# Reading a nanobody interface, one swap at a time

The target is the contact-dependent growth inhibition system immunity protein, and the binder is a nanobody.

Target sequence: MPFDPRLTLEQLEGEKWSPPAPHSTTLERSVADLRGRPVDSLSAWELARLIGQKIGLKFLVPYALERLLAEREQGLMFLDDDLLTALLRCGEFFRENEASLAAKLLAFAESLDDEGPYLPPLIEKFRCETSR

Starting nanobody: EVKLVESGGGLVQPGGSLRLSCAASGSRFRFYAMGWYRQTPGKQRDLVADITSDGSIKYGDSVKGRFTISRDNTKNTVYLQMNSLKPEDTAVYYCYGDSGAWGEYWGQGTQVTVSS

Structure prediction before any mutation:
């Protein structure tokens, strides 16, 4: 869905979260803070954090996939909390909302020829989740 | 998957010191924010200290100046040095890991008791 990436998720969703409670964890505080930042100011790692917690997927999944593909063509690599792994963990969302993007992500991920212990099982899980 | 194992808890007199350690499994420790939280019966967990992957540190107000968090990325270990312990510091202390996109990890907890 096209949107102005200078907007925050708070603006796009039309919802302002209460401030994090005093006992909030580092992750909870970070996610709340990131919702208040313009989407185009978020690093790939910050996007991965929001997506991994299933926040703003309607807006962030298409945005992040486009960014992932562009950055990968430049030879950039992400760490284990990177954007690729976060997106691959959203199979249910892709199946229900973004079937054409699911095929694009799967093709990209399968093209990587990764033989490590983490990515191949994640790709297979994503394939299974999105095949219906 | 990350597994967190705490050690170093125990009984200590007021004014004493303890050092907690938390060993993390997995190869990506250096990218996690790590920390310590504590819980007394009937209360929610409270922040004691956290340390980001880049070394930024935050302390809870009640422990600032007395406790020190540190990390050793070569040993996948985070430490909490607790000095000038008070009875109010009595709690179960939990190691915490924040792997971002993958979520949060918690240890099983270690008891610290400050009593004369």

Every structure and every outcome below is computed, not measured at the bench, so whether any of these designs really binds is unknown. Residues are numbered straight along each chain as shown, not by an antibody scheme.

## Design 1: isoleucine in place of Phe31, aspartate in place of Ala101

Both swaps are made in the starting design. Phe31, in the binder's CDR1, rests against the target's Leu79. Ala101, in CDR3, uses its backbone to hydrogen-bond the target's Arg89.

Once the two swaps are introduced, the predicted interaction between this binder and the target weakens, and the starting design remains the best so far. The model finds no placement it trusts, so the new contacts cannot be read. One possible reason is that Asp101 brings a charge to a spot where a small nonpolar side chain sat, but the pair cannot be separated here.

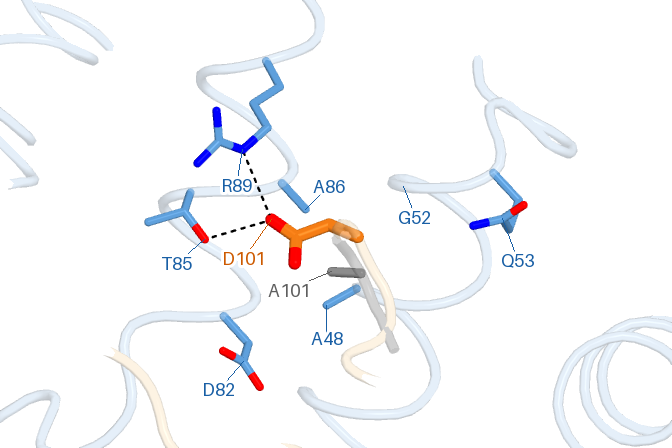
Aspartate in place of Ala101, near the target's Ala48, Asp82, Ala86 and Arg89; the old side chain is gray, the new one orange and the target's residues blue. Dashes in these pictures mark polar contacts in a single prediction; the text counts only contacts that most of the models share.

## Design 2: serine in place of Phe31

This swap returns to CDR1 of the starting design, where Phe31 lies against the target's Leu79. Serine is much smaller, and polar.

The predicted classification of this mutant is affinity-neutral: it ranks about level with the starting design, which stays the best so far. Ser31 makes only slight contact with the target's Trp45 and Asp82. The likely inference is that the aromatic ring's contact with Leu79 contributes little.

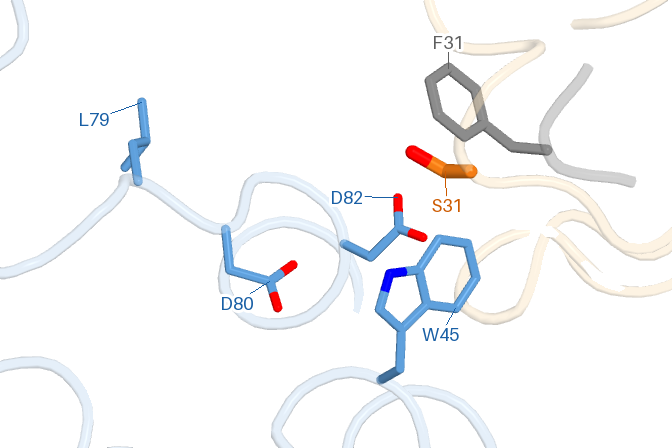
Serine in place of Phe31, with the target's Trp45, Leu79, Asp80 and Asp82.

## Design 3: serine in place of Asp98, leucine in place of Ser99

Both positions are in CDR3 of the starting design. Asp98 packs against the target's Leu27 and forms a salt bridge with its Arg49. Ser99 only grazes the target's Asp81.

The predicted effect of this pair on binding is unfavorable, and the starting design is kept. No reliable pose emerges. Serine cannot supply the negative charge that pairs with Arg49, which probably hurts, though Leu99 may share the blame.

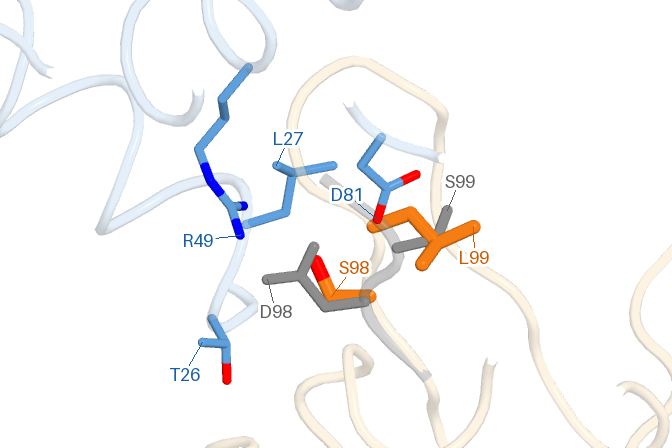
Serine in place of Asp98 and leucine in place of Ser99, laid onto the earlier design's pose, with the target's Thr26, Leu27, Arg49 and Asp81.

## Design 4: tyrosine in place of Gly100, valine in place of Ala101

These neighbors sit in CDR3 of the starting design. Both reach the target through their backbones: Gly100 hydrogen-bonds Gln53, and Ala101 hydrogen-bonds Arg89.

The likely effect of the two swaps together is that binding gets stronger, and this becomes the best design so far. Tyr100 now packs on the target's Trp45 and Arg49, with a backbone hydrogen bond to Arg49. Val101 keeps the backbone bond to Arg89 and packs on Ala48, Asp82 and Ala86. The gain plausibly comes from added side-chain contact, with the credit shared between the two.

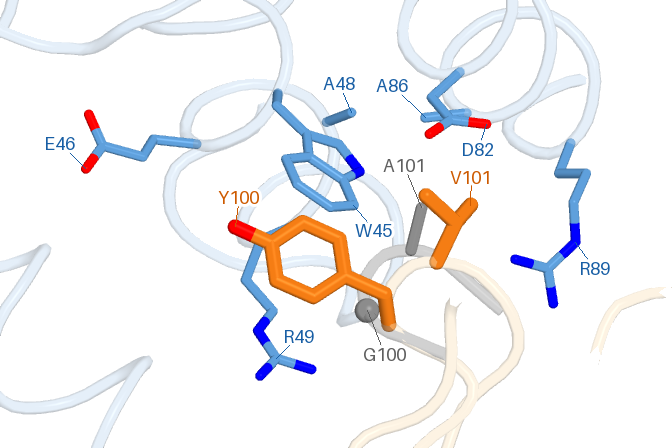
Tyrosine in place of Gly100 and valine in place of Ala101, with the target's Trp45, Arg49, Ala48, Asp82 and Ala86.

## Design 5: asparagine in place of Asp98, arginine in place of Tyr100

Asp98 still packs on the target's Leu27 and pairs with Arg49. Tyr100, two positions along CDR3, packs on Trp45 and on that same Arg49.

The pair, when compared with the best design so far, produces much looser predicted binding, so neither swap is carried forward. The model offers no pose to trust. Asparagine removes a negative charge near Arg49 and arginine adds a positive one; either could be unfavorable, and this design cannot say which matters more.

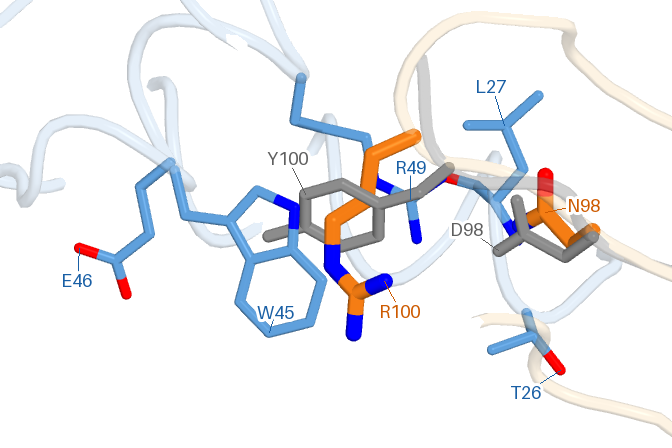
Asparagine in place of Asp98 and arginine in place of Tyr100, laid onto the earlier design's pose, with the target's Leu27, Trp45 and Arg49.

## Design 6: arginine in place of Asp98

Here Tyr100 stays, and only Asp98 changes. Its salt bridge with the target's Arg49 and its packing on Leu27 are what is at stake.

Once arginine is introduced, the predicted interaction between binder and target weakens greatly, and the best design so far stands. Again there is no dependable pose. The likely reason is charge: an attractive pairing with Arg49 gives way to two positive side chains.

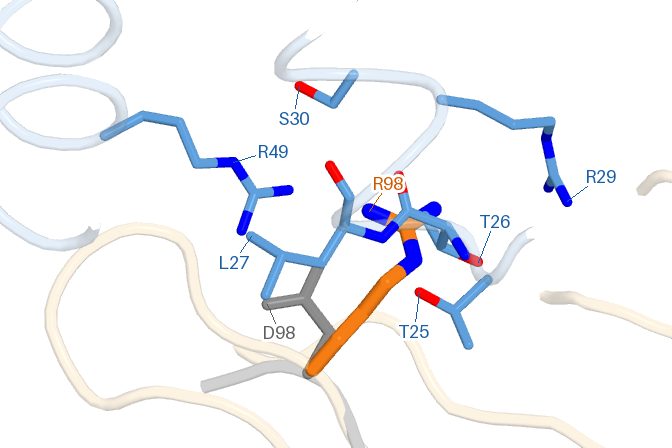
Arginine in place of Asp98, laid onto the earlier design's pose, with the target's Leu27, Arg29 and Arg49.

## Design 7: glutamine in place of Asp50, methionine in place of Gly103

Asp50, in CDR2, hydrogen-bonds the target's Thr26 and forms a salt bridge with its Arg29. Gly103, in CDR3, lightly touches Leu27 and Gln53.

The predicted classification of this double mutant is strongly affinity-reducing, and the best design so far is unchanged. No pose is reliable enough to describe. Glutamine is polar but uncharged, so it cannot replace the salt bridge with Arg29; the bulkier Met103 may also contribute.

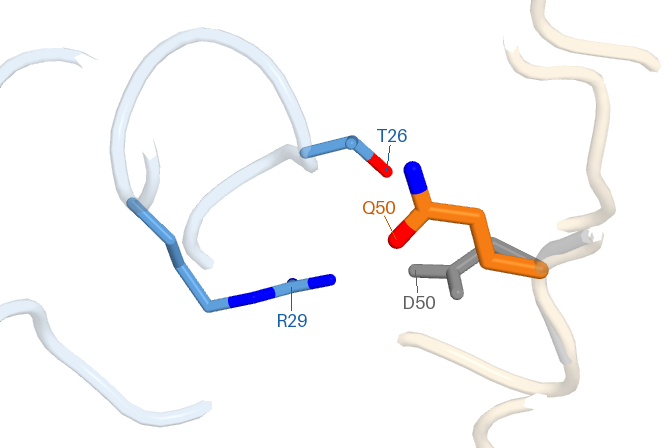
Glutamine in place of Asp50, laid onto the earlier design's pose, with the target's Thr26 and Arg29.

## Design 8: serine in place of Asp50, arginine in place of Tyr100

Asp50 again holds the target's Thr26 and Arg29 from CDR2, while Tyr100 packs on Trp45 and Arg49 from CDR3.

The predicted effect of this pair on binding is strongly unfavorable, and both swaps are dropped. The pose is once more uncertain. Serine gives up the negative charge facing Arg29, and Arg100 would bring positive charge toward Arg49, so the two possible causes remain tangled.

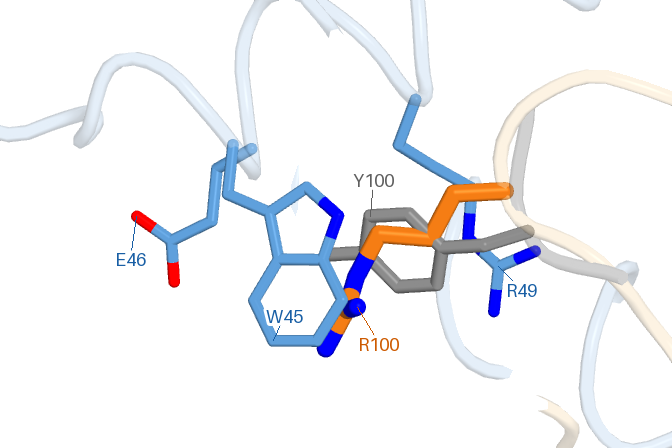
Arginine in place of Tyr100, laid onto the earlier design's pose, with the target's Trp45 and Arg49.

## Design 9: aspartate in place of Ser99, leucine in place of Tyr100

Ser99 has no steady contact with the target in the best design so far. Tyr100 beside it packs on the target's Trp45 and Arg49, and its backbone hydrogen-bonds Arg49.

The likely effect of the two swaps together is that binding gets much stronger, and this is the new best design so far. Leu100 packs on Trp45, Arg49 and Asp82, while Asp99 just touches Arg49. Elsewhere, the binder's Tyr32 now packs on Trp45, and its Arg28 loses a salt bridge with Asp82. A negative charge near Arg49 and a compact nonpolar side chain by Trp45 both seem suitable, but neither is isolated.

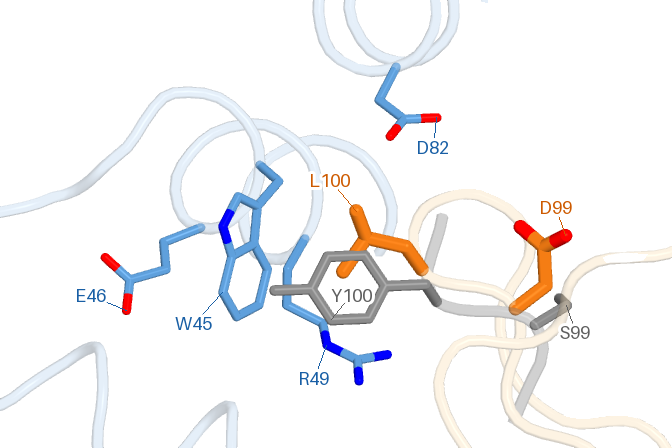
Aspartate in place of Ser99 and leucine in place of Tyr100, with the target's Trp45, Arg49 and Asp82.

## Design 10: serine in place of Phe29

Phe29 is in CDR1 and has no steady contact with the target.

Serine here, when compared with the best design so far, produces tighter predicted binding, and it is carried forward. Ser29 does not touch the target either. Some contacts shift elsewhere: the binder's Lys58 packs on the target's Arg29 and Leu100 gains a backbone hydrogen bond to Arg49, while Tyr32 loses its packing on Trp45. How a residue away from the interface brings this about is not explained by the contacts.

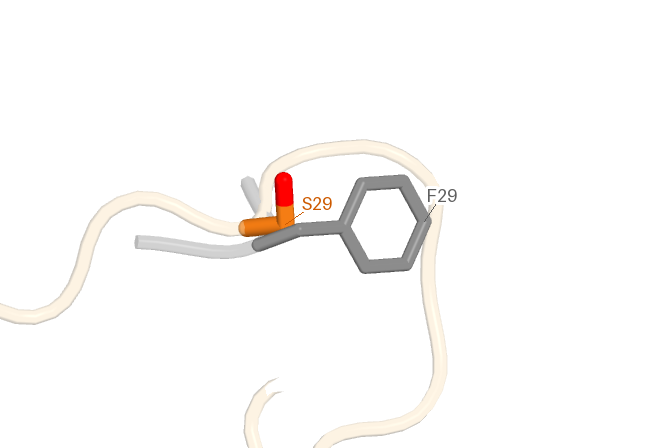
Serine in place of Phe29, with no target residue close enough to be drawn.

## Design 11: histidine in place of Tyr96

Tyr96, in CDR3, packs on the target's Thr25 and Thr26, and its side chain hydrogen-bonds the backbone of Leu27.

Once histidine is introduced, the predicted interaction between binder and target strengthens, giving a new best design so far. Yet His96 itself does less, packing only on Thr25. Nearby, the binder's Asp98 gains a hydrogen bond to Thr26 while Asp50 loses one. This exchange does not clearly account for the improvement.

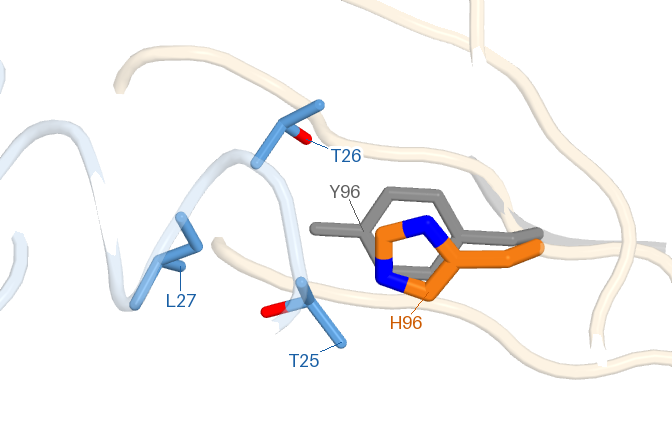
Histidine in place of Tyr96, with the target's Thr25, Thr26 and Leu27.

## Design 12: valine in place of Trp102

Trp102, in CDR3, spreads over the target's Thr85, Arg89 and Leu122. Valine is far smaller and not aromatic.

The predicted classification of this mutant is affinity-neutral, so the best design so far stays in place. Val102 packs only on Arg89, and the neighboring Val101 loses its backbone bond to Arg89. The inference is that tryptophan's wider contact adds little here.

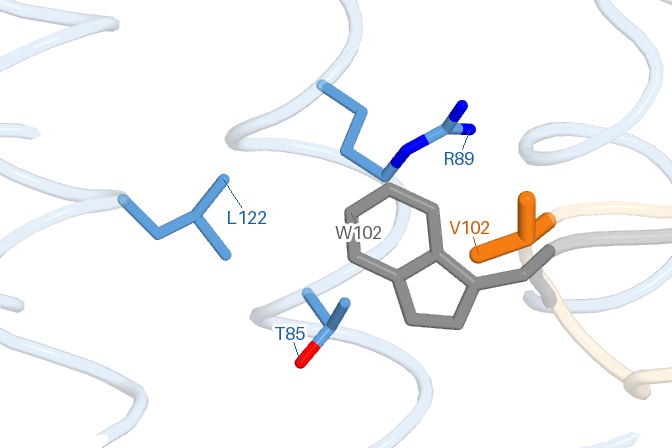
Valine in place of Trp102, with the target's Thr85, Arg89 and Leu122.

## Design 13: alanine in place of Leu100

Leu100 packs on the target's Trp45, Arg49 and Asp82, and its backbone hydrogen-bonds Arg49.

The predicted effect of this swap on binding is unfavorable, and leucine is retained. Ala100 reaches only Trp45, and the backbone bonds from positions 99 and 100 to Arg49 disappear. Alanine is probably too small to fill leucine's place.

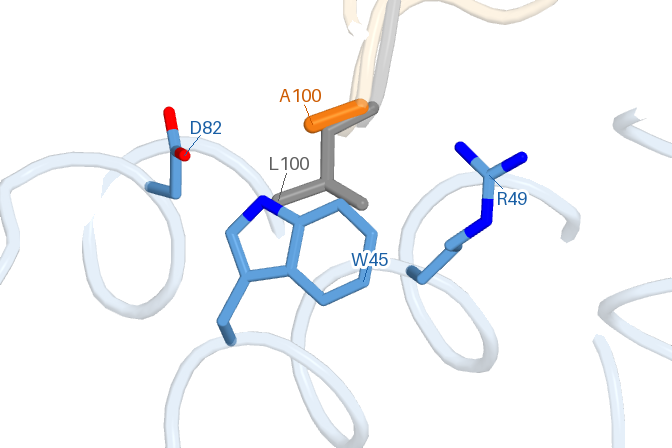
Alanine in place of Leu100, with the target's Trp45, Arg49 and Asp82.

## Design 14: lysine in place of Arg30, glutamate in place of Asp50

Arg30, in CDR1, has no steady contact with the target. Asp50 packs on the target's Thr26 and forms a salt bridge with Arg29.

The likely effect of the pair is that binding gets weaker, and the best design so far holds. Glu50 packs on and hydrogen-bonds Thr26, but the salt bridge with Arg29 is gone; Lys30 still touches nothing steadily. Glutamate has the same charge as aspartate but a longer side chain, which may not suit this spot.

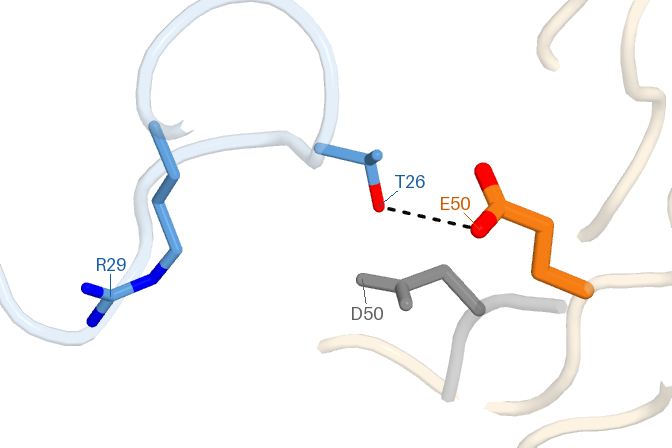
Glutamate in place of Asp50, with the target's Thr26 and Arg29.

## Design 15: asparagine in place of Asp98

By now Asp98 hydrogen-bonds the target's Thr26 and the backbone of Leu27, packs on Leu27, and pairs with Arg49. Asparagine is nearly the same size but uncharged.

This single swap, when compared with the best design so far, produces far looser predicted binding, and it is not kept. No trustworthy pose results. With size so similar, the missing negative charge is the likeliest cause.

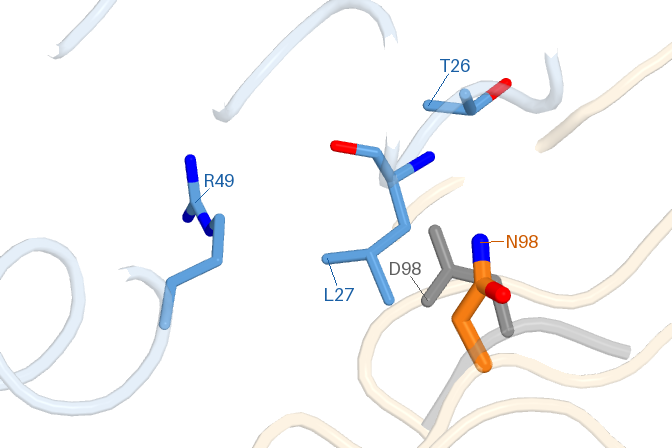
Asparagine in place of Asp98, with the target's Thr26, Leu27 and Arg49.

## Design 16: glycine in place of Asp98

The same position now loses its side chain altogether, and with it every means of holding Thr26 and Arg49.

Once glycine is introduced, the predicted interaction between binder and target weakens greatly, and Asp98 stays. Gly98 only brushes Leu27. The binder's Asp50 also loses its salt bridge with Arg29, and the backbone bonds from Asp99 and Leu100 to Arg49 vanish. A new salt bridge between the binder's Arg28 and the target's Asp82 evidently does not compensate for the lost charge at 98.

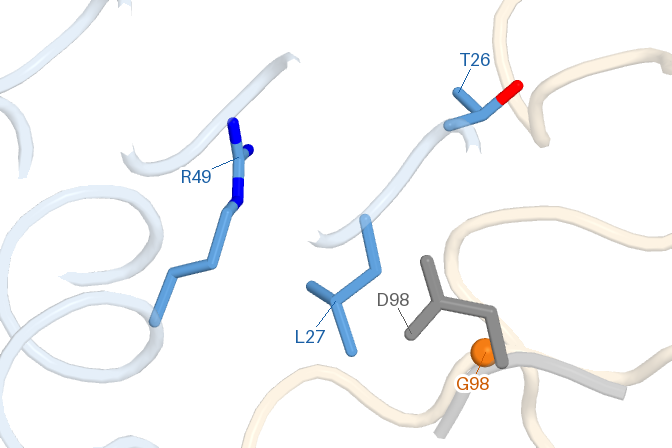
Glycine in place of Asp98, with the target's Thr26, Leu27 and Arg49.

## Design 17: alanine in place of Val101

Val101 packs on the target's Asp82, Thr85 and Ala86, and its backbone hydrogen-bonds Gln53 and Arg89.

The predicted classification of this mutant is affinity-neutral, and valine is kept. Ala101 still packs on the same three residues and keeps the backbone bond to Arg89, though the one to Gln53 is lost. The preserved packing probably explains why so little changes.

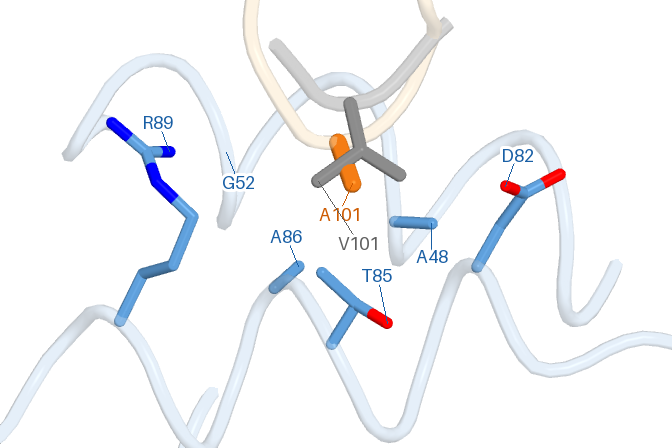
Alanine in place of Val101, with the target's Asp82, Thr85, Ala86 and Arg89.

## The best design overall

The best design is the one reached with histidine at position 96. It carries five changes from the start: Ser29, His96, Asp99, Leu100 and Val101. It is predicted to bind far better than the starting design, with a confidently modelled interface.

Final nanobody: EVKLVESGGGLVQPGGSLRLSCAASGSRSRFYAMGWYRQTPGKQRDLVADITSDGSIKYGDSVKGRFTISRDNTKNTVYLQMNSLKPEDTAVYYCHGDDLVWGEYWGQGTQVTVSS

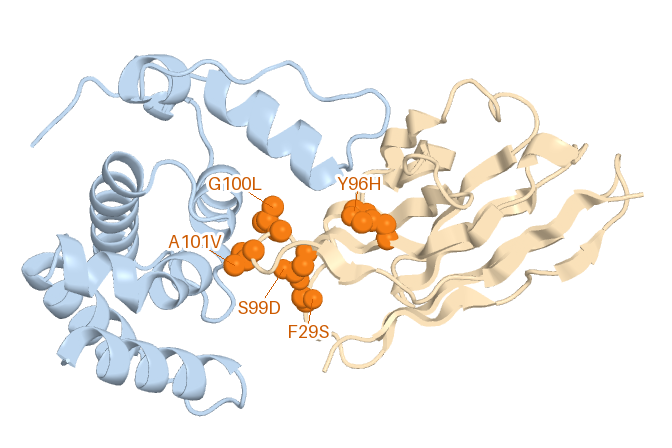
The whole final complex, with the target pale blue, the binder pale orange, and the side chains that differ from the start shown as orange spheres.

## What this target wants from a binder

The predictions favor a binder that answers the target's positive charges with well-placed negative ones. Asp98 is the clearest case. Asparagine, glycine and arginine each fail badly there as single swaps, and serine fares worse alongside a second change. Keep aspartate opposite Arg49, and avoid neutral or positive replacements.

Asp50, facing Arg29, looks similar, but with less certainty: glutamine, serine and glutamate all do worse, each accompanied by another swap. The glutamate result hints that charge alone may not be enough.

Position 100 favors a mid-sized nonpolar side chain against Trp45 and Arg49. Leucine beats alanine directly; its advantage over tyrosine arrives together with Asp99, so that credit is shared. Arginine at 100 appears only in poor designs, always with another damaging or suspect swap, so avoiding it is sensible but unproven. At 101, valine and alanine are predicted to serve equally well beside Asp82, Thr85 and Ala86, while aspartate is doubtful, having been tried only with a second change.

Other positions are more forgiving. Phe31 can become serine, and Trp102 can become valine, with little predicted change, so a large aromatic contact is not automatically a valuable one. Finally, Ser29 and His96 are both predicted to help without adding contacts of their own, a reminder that counting what a residue touches does not always reveal what it is worth.